# An antibody Fv against a DUF6150 family protein

The starting design is an antibody Fv whose heavy chain (HC) rests on a short helix of the target and reaches into a long loop, which the light chain (LC) meets from the other side. The target is a DUF6150 family protein from Alteromonadaceae, possibly just one domain of it.

Target sequence: MRVFQTFNQGEAHYIAYITQDVSQADLCVYITKNQGLAYGENRWFITNNKTQTDKTLFFGSRGSAQLVVCFVNSPALAGWQRNHPLQGKLCRF

Starting design: VH: EVQLVQSGPELKKPGASVKVSCKASGYTSTNAVINWVRQAPGQGLEWMGWIDTGTGKTTYADDFKGRFVFSLDTSVSTAYLQISSLKAEDTAVYYCEREDDFINWGQGTLVTVSS VL: DIQVTQSPSSLSASVGDRVTITCITSTDIGTSLNWYQQKPGKVPKLLISGTKFLEPGVPSRFSGSGSGTDFTLTISSLQPEDVATYYCLQVDNYPRTFGQGTKVEIK

This is the structural model for those sequences.
Amino acid sequence: MRVFQTFNQGEAHYIAYITQDVSQADLCVYITKNQGLAYGENRWFITNNKTQTDKTLFFGSRGSAQLVVCFVNSPALAGWQRNHPLQGKLCRF
Amino acid sequence: EVQLVQSGPELKKPGASVKVSCKASGYTSTNAVINWVRQAPGQGLEWMGWIDTGTGKTTYADDFKGRFVFSLDTSVSTAYLQISSLKAEDTAVYYCEREDDFINWGQGTLVTVSS
Amino acid sequence: DIQVTQSPSSLSASVGDRVTITCITSTDIGTSLNWYQQKPGKVPKLLISGTKFLEPGVPSRFSGSGSGTDFTLTISSLQPEDVATYYCLQVDNYPRTFGQGTKVEIK
Repeated sequence: MRVFQTFNQGEAHYIAYITQDVSQADLCVYITKNQGLAYGENRWFITNNKTQTDKTLFFGSRGSAQLVVCFVNSPALAGWQRNHPLQGKLCRF
Repeated sequence: EVQLVQSGPELKKPGASVKVSCKASGYTSTNAVINWVRQAPGQGLEWMGWIDTGTGKTTYADDFKGRFVFSLDTSVSTAYLQISSLKAEDTAVYYCEREDDFINWGQGTLVTVSS
Repeated sequence: DIQVTQSPSSLSASVGDRVTITCITSTDIGTSLNWYQQKPGKVPKLLISGTKFLEPGVPSRFSGSGSGTDFTLTISSLQPEDVATYYCLQVDNYPRTFGQGTKVEIK
């Protein structure tokens, strides 16, 4: 998923909270620096260039977040950790 | 830049085993996915599966579960494809493709299986 | 498994013609489709990632479009060096699946 990071919460498709604790995450995400490798919901390319993205995210507080994410350092560790309302819908228009 | 160098061509008889190597040269500090792709003579591309260099976890396409084994030697930045109980239908070019901050293909390894 | 149907299987066109190759997937894959070029006797080369993003060094006559299940590779003005077999690859889910390929020839 190609992600535009916004600092304007009102424009975001989703508000996400970043945790360092995998046990609290809804979704483990592998960050790629190559937009051609940003496959599906579990691999993200994050950019401040809105014209080349699938979704706009605001990274905010846990209390406002619709999604709790943990960033992982291997593609095989990425994936949904639990059933979630956004599963299968995260990259949808 | 990472370059992938695969081992040379192999001529084998049915029932033998083969081990194809895929060595990364250059900078490789990030964990990666290594895909294996088969191309039989005159045929299209077929994804066989992948191995994660960080965890060693493997995923195989259904047609490649069994006789096909992916492995790693991280000390020499090398991935391996081992094919046991070779059949004539295993005759193909086998490619490795590394996915990290770059997308790189090996040059391919021809495995020929004939009596 | 996600099935990928690529068409046509082959085509013949003149230099300067507009060429269109299509891939249709059995399920919605968003934009998770790559296009590869393979010249005779060569390794496959990634042309387009994520439906529409040209890889470095790929000529601007190549373009990609689509989303969901219907995807298109377009060559706006076919050149002699574009003689190759073209493959799409869905990368939305495992197993990853190639289309069967499109051989492009010059008349």

Numbering is sequential along each chain. Antibody residues always carry HC or LC, and all others belong to the target. HC Val33, HC Trp50, HC Asp52, HC Thr55 and HC Lys57 cover the helix at Pro75 to Leu77. CDR-H3 touches Lys33 and Leu37 in the loop and forms a salt bridge with Arg43, while the LC lies against Arg2, Gln35, Gly36 and Tyr39.

Every structure and binding effect described here is predicted by computation, not measured. Each candidate is compared with the baseline, the best design up to that point.

## The target's helix and long loop

What does HC D52E do in CDR-H2?

Result: Predicted binding is sharply reduced. HC Asp52 hydrogen bonds to Ser74 and the backbone of Ala76, and packs against Ala76. With glutamate, no reliable complex emerges. The charge is the same, so the extra length probably misplaces the carboxylate.

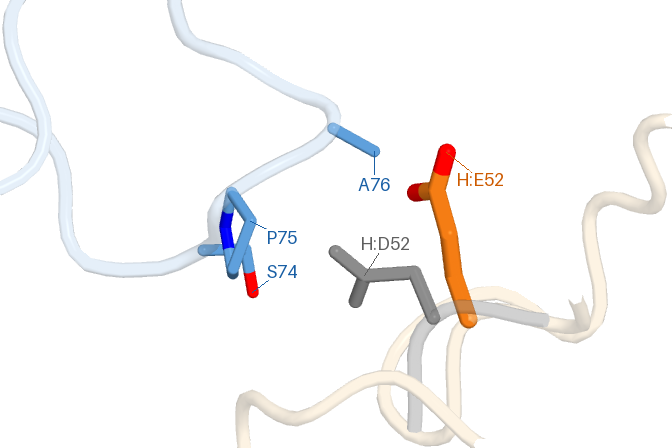
HC D52E beside Ser74, Pro75 and Ala76, with the old side chain gray, the new one orange and target residues blue. Each close-up shows one of several predicted models, with close polar atoms joined by dashes; the text counts only contacts that most of the models share.

How does the framework substitution LC S49R fare?

Result: This candidate is expected to be a far weaker binder. LC Ser49 sits against Gly36, whereas the arginine version cannot be placed with confidence. A long, charged side chain likely has no room so close to the loop.

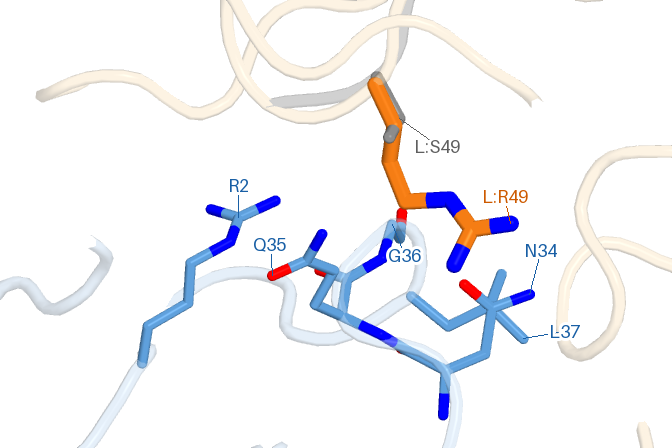
LC S49R near Arg2 and Asn34 to Leu37.

What happens next door, in CDR-L2, with LC G50P?

Result: Predicted binding drops steeply. LC Gly50 only grazes Arg2, and proline leaves the binding mode uncertain. Losing so light a contact explains little, which suggests that the backbone matters: proline restricts its shape and removes an amide hydrogen.

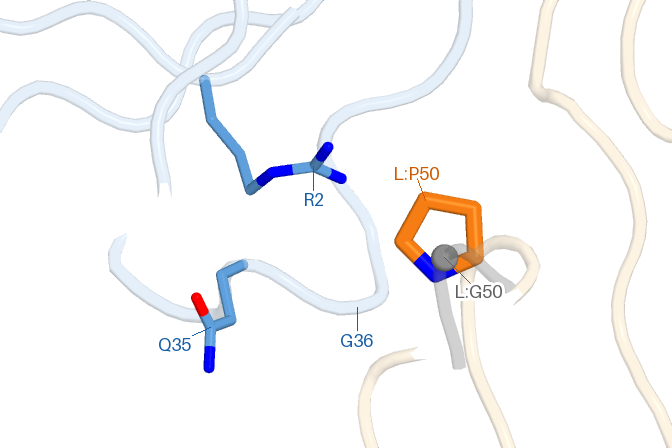
LC G50P with Arg2, Gln35 and Gly36.

What is the effect of HC V33L in CDR-H1?

Result: Predicted binding is improved, and this candidate becomes the baseline. Both valine and leucine pack against Pro75, but leucine's reach may fit the ring better. Elsewhere, HC Asp101 gains a hydrogen bond to the backbone of Lys33.

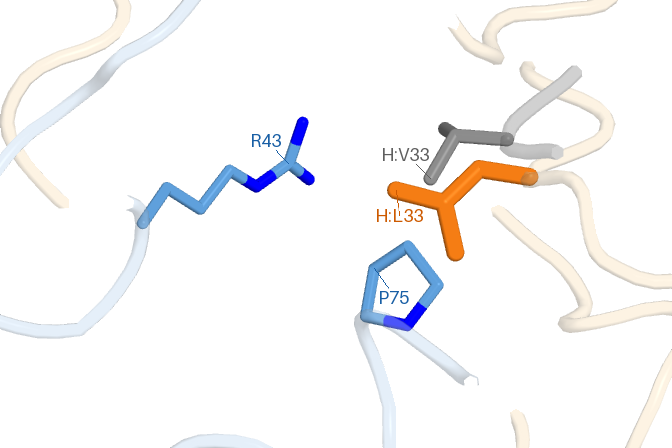
HC V33L with Pro75 and Arg43.

## The light chain face and CDR-H3

What comes of LC K52T + F53L + R96Y, spanning CDR-L2 and CDR-L3?

Result: Predicted binding is essentially unchanged, so the baseline stays. LC Thr52 removes a positive charge near Arg2 but loosens contact with Gln52. LC Leu53 still packs on Arg2 and Gln35, trading Gly36 for Gln52. LC Tyr96 keeps contact with Tyr39 and replaces a like-charge pairing with a hydrogen bond to Arg43.

Other hydrogen bonds form to Arg2, Arg43 and Asp54, but those from HC Asp101 and LC Gly50 to the loop backbone disappear. Gains and losses may cancel.

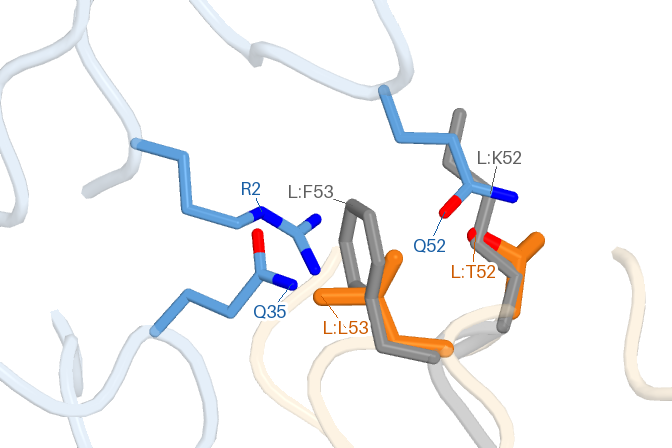
LC K52T + F53L among Arg2, Gln35 and Gln52.

How does LC N34D in CDR-L1 compare?

Result: The candidate is expected to be a stronger binder and takes over as the baseline. LC Asn34 already hydrogen bonds to Tyr39, and aspartate keeps that bond while adding packing. A carboxylate is plausibly the better acceptor for the tyrosine hydroxyl. HC Lys57 also picks up a bond to the Ala76 backbone.

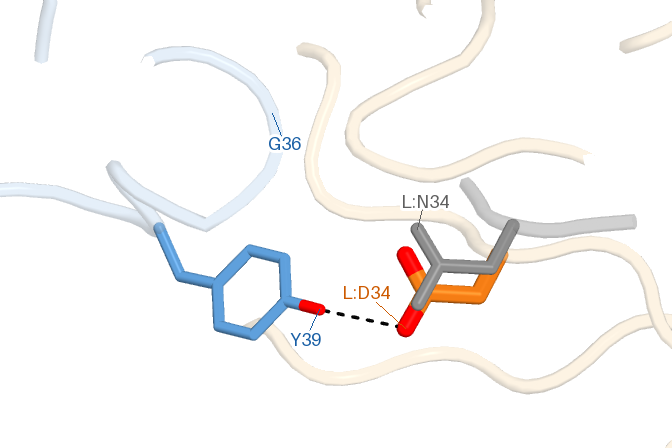
LC N34D beside Gly36 and Tyr39.

What follows from HC E99Y with LC G30Y + D92N?

Result: A much weaker binder is predicted. In the baseline, HC Glu99 forms a salt bridge with Arg43, LC Asp92 forms one with Arg92, and LC Gly30 brushes Arg92. The candidate has no dependable pose. Both lost charges and added bulk could contribute, and their effects cannot be separated.

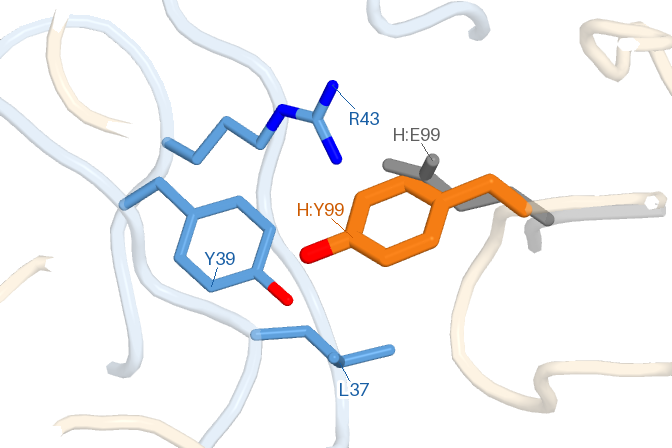
HC E99Y near Leu37, Tyr39 and Arg43.

What does HC D101S change in CDR-H3?

Result: Predicted binding is greatly reduced. HC Asp101 packs against Thr32 and Lys33, hydrogen bonding to the first and to the backbone of the second. Serine keeps only the bond from its own backbone to Asn34, probably because it is too short and lacks the carboxylate. HC Asn31 gains hydrogen bonds, but links to Ala76 and Arg92 are lost.

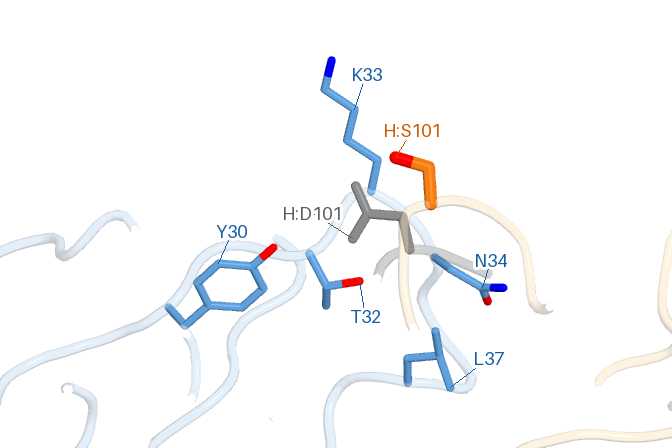
HC D101S with Tyr30, Thr32, Lys33, Asn34 and Leu37.

Where does HC E99Q leave the design?

Result: It is expected to bind far more weakly. Glutamine has nearly the shape of glutamate but cannot form the salt bridge with Arg43, and the model finds no convincing arrangement. This single substitution points to the charge itself as important.

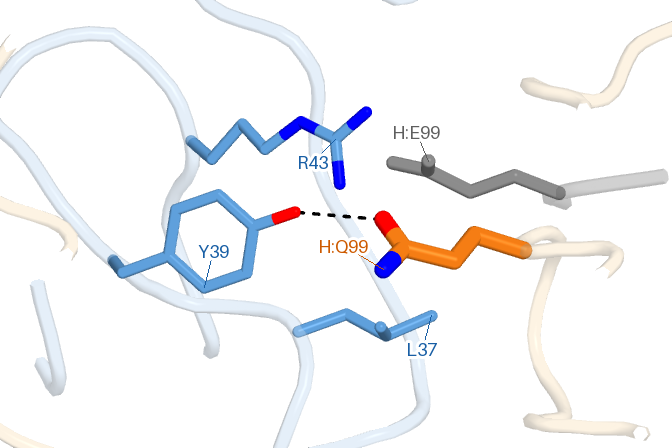
HC E99Q facing Leu37, Tyr39 and Arg43.

How does LC G50Y perform?

Result: Predicted binding is reduced. Tyrosine packs against Arg2, Gly36, Ala38 and Tyr39 and hydrogen bonds to Asp54. However, the backbone-to-backbone bond between LC Gly50 and Gly36 is gone, as is the HC Lys57 bond to Ala76. Together with the proline result, this suggests that glycine allows a close backbone fit worth more than added contacts.

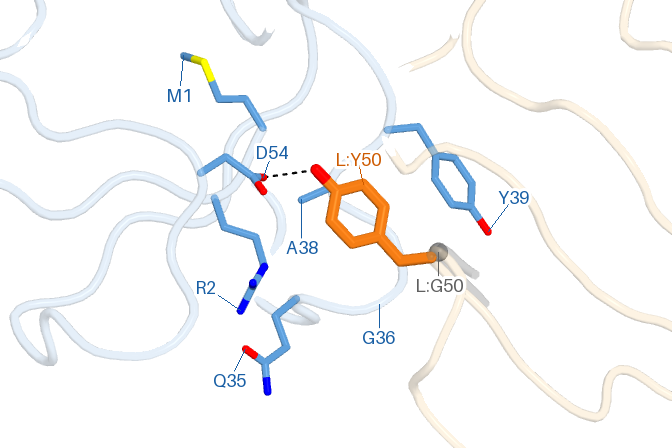
LC G50Y with Met1, Arg2, Gln35, Gly36, Ala38, Tyr39 and Asp54.

What about LC R96F on its own?

Result: A weaker binder is expected. Phenylalanine removes the like charge near Arg43 and packs against Tyr39. Yet LC Asp34 loses its bond to Tyr39, which HC Glu99 engages instead, and HC Asp101 loses its bonds to Thr32 and Lys33. This rearrangement seems to cost more than relieving the repulsion gains.

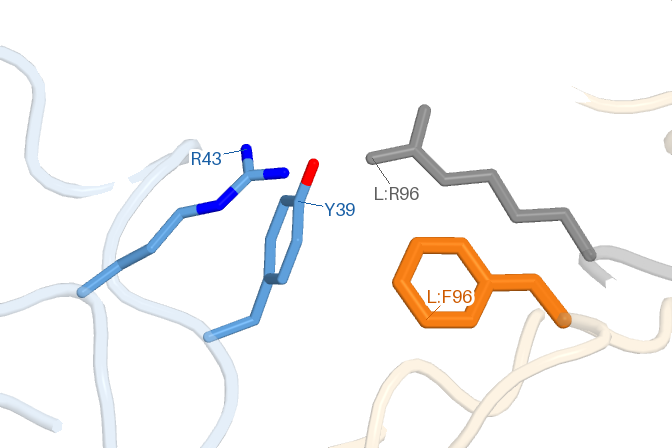
LC R96F next to Tyr39 and Arg43.

## The helix edge and the loop's flanks

What is the outcome of HC K57L + F102Y with LC V91P?

Result: Predicted binding is improved, making this the new baseline. HC Leu57 swaps a hydrogen bond to the Ala76 backbone for nonpolar packing on that residue. HC Tyr102, like the phenylalanine before it, hardly reaches Leu37, and LC Pro91 packs against Tyr39 as valine does.

LC Asp92 now lies against Tyr39 and gives up its salt bridge with Arg92, while the Ser74 hydrogen bond passes from HC Asp52 to HC Asn31. No single substitution can take the credit.

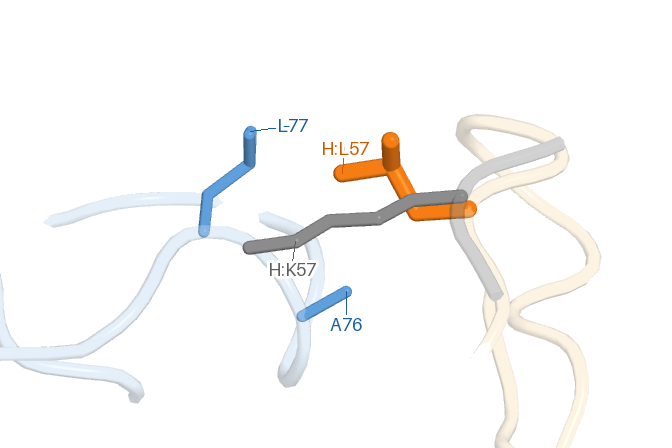
HC K57L beside Ala76 and Leu77.

What does LC F53S do to CDR-L2?

Result: Predicted binding declines. The phenylalanine ring covers Arg2, Gln35 and Gly36, whereas serine only skims the last two. Since leucine keeps similar packing in an earlier combination, nonpolar bulk appears to be what this spot needs.

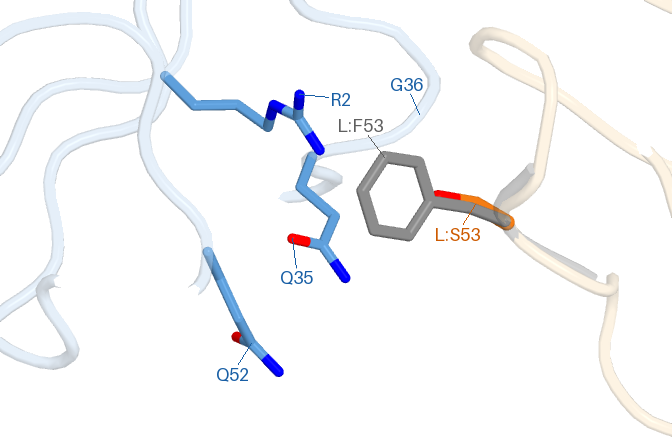
LC F53S with Arg2, Gln35, Gly36 and Gln52.

How does HC L57P turn out?

Result: Expected binding stays about level, and the baseline is kept. Proline gives up leucine's packing on Ala76 and makes no lasting contact. HC Asp52 regains its bond to Ser74 but loses the one to Ala76, and HC Asn31 leaves Ser74. The packing from HC Leu57 therefore looks dispensable.

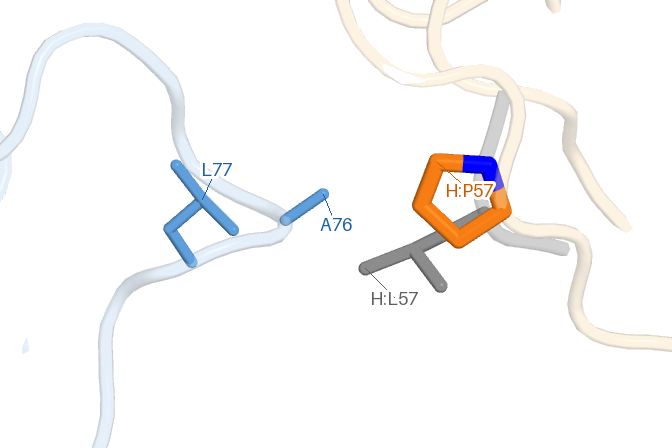
HC L57P near Ala76 and Leu77.

What results from HC Y102L with LC D34G + S49P?

Result: This candidate is predicted to be a weaker binder. HC Leu102 remains marginal at Leu37, and LC Pro49 still rests on Gly36. LC Gly34 loses both the bond and the packing with Tyr39, and LC Ser32 lets go of the Gly40 backbone. HC Glu99 bonds to Tyr39 instead. The missing aspartate is a plausible cause, though it is not isolated.

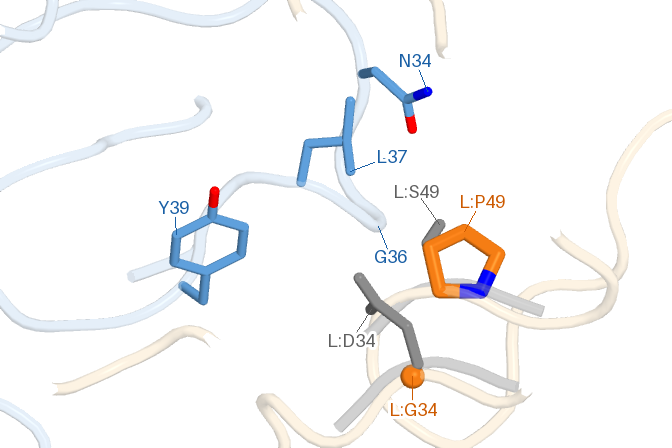
LC D34G + S49P with Asn34, Gly36, Leu37 and Tyr39.

How does HC L33I + T55H + E99Q fare?

Result: Predicted binding is reduced. HC Ile33 and HC His55 preserve packing on Pro75 and Leu77, respectively. HC Gln99 loses the salt bridge and only brushes Leu37, Tyr39 and Arg43, while hydrogen bonds to Ser74 and Ala76 also vanish. The decline agrees with E99Q alone, although it is milder here.

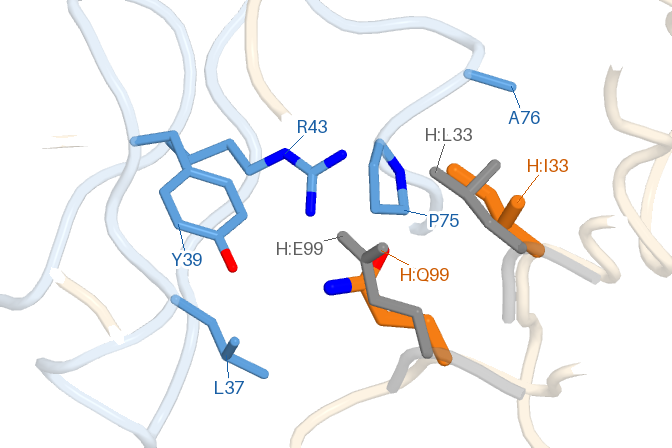
HC L33I + E99Q with Leu37, Tyr39, Arg43, Pro75 and Ala76.

## CDR-L1 and the target's Arg92

What is the effect of LC D28E?

Result: Predicted binding is about the same. LC Asp28 forms a salt bridge with Arg92 in the starting design but has no stable contact in the baseline, and the longer glutamate does not restore one.

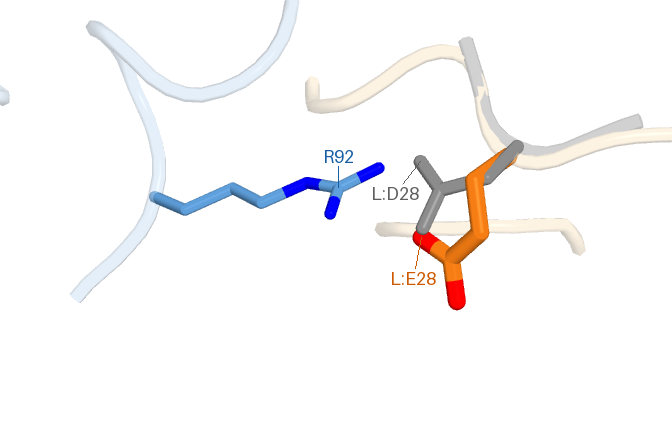
LC D28E and Arg92.

And LC D28Y?

Result: No real change in binding is predicted. Tyrosine packs against Arg92, which the aspartate no longer holds, but the baseline stays. This contact near the target's C-terminus seems to contribute little.

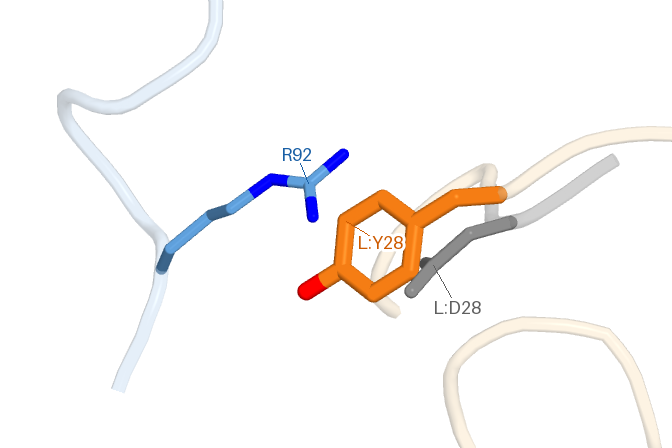
LC D28Y and Arg92.

## The whole interface

The best design carries HC V33L + K57L + F102Y and LC N34D + V91P. It has a confidently modelled interface and is expected to be a much stronger binder than the starting design.

Final design: VH: EVQLVQSGPELKKPGASVKVSCKASGYTSTNALINWVRQAPGQGLEWMGWIDTGTGLTTYADDFKGRFVFSLDTSVSTAYLQISSLKAEDTAVYYCEREDDYINWGQGTLVTVSS VL: DIQVTQSPSSLSASVGDRVTITCITSTDIGTSLDWYQQKPGKVPKLLISGTKFLEPGVPSRFSGSGSGTDFTLTISSLQPEDVATYYCLQPDNYPRTFGQGTKVEIK

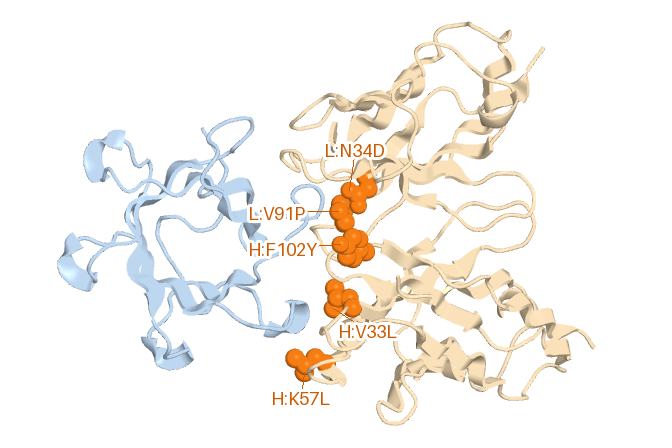
The final complex, with the target pale blue, the binder pale orange and side chains that differ from the start as orange spheres.

The predictions favor short or precisely placed acidic side chains at the main anchors: HC Asp52 at the start of the helix, HC Asp101 at Thr32 and Lys33, HC Glu99 opposite Arg43, and LC Asp34 at Tyr39. They also favor nonpolar cover, with HC Leu33 on Pro75 and LC Phe53 over Arg2, Gln35 and Gly36. Close to Gly36, small residues fare best, namely LC Ser49 and LC Gly50. LC positions 28 and HC 57 appear more forgiving.

The changes to avoid, by these predictions, are lengthening HC Asp52, removing the acidic anchors, crowding Gly36 and shrinking LC Phe53 to serine. Added contacts or the removal of a like charge, as at LC Arg96, bring no predicted benefit when the hydrogen bonds to the target's long loop are lost in exchange.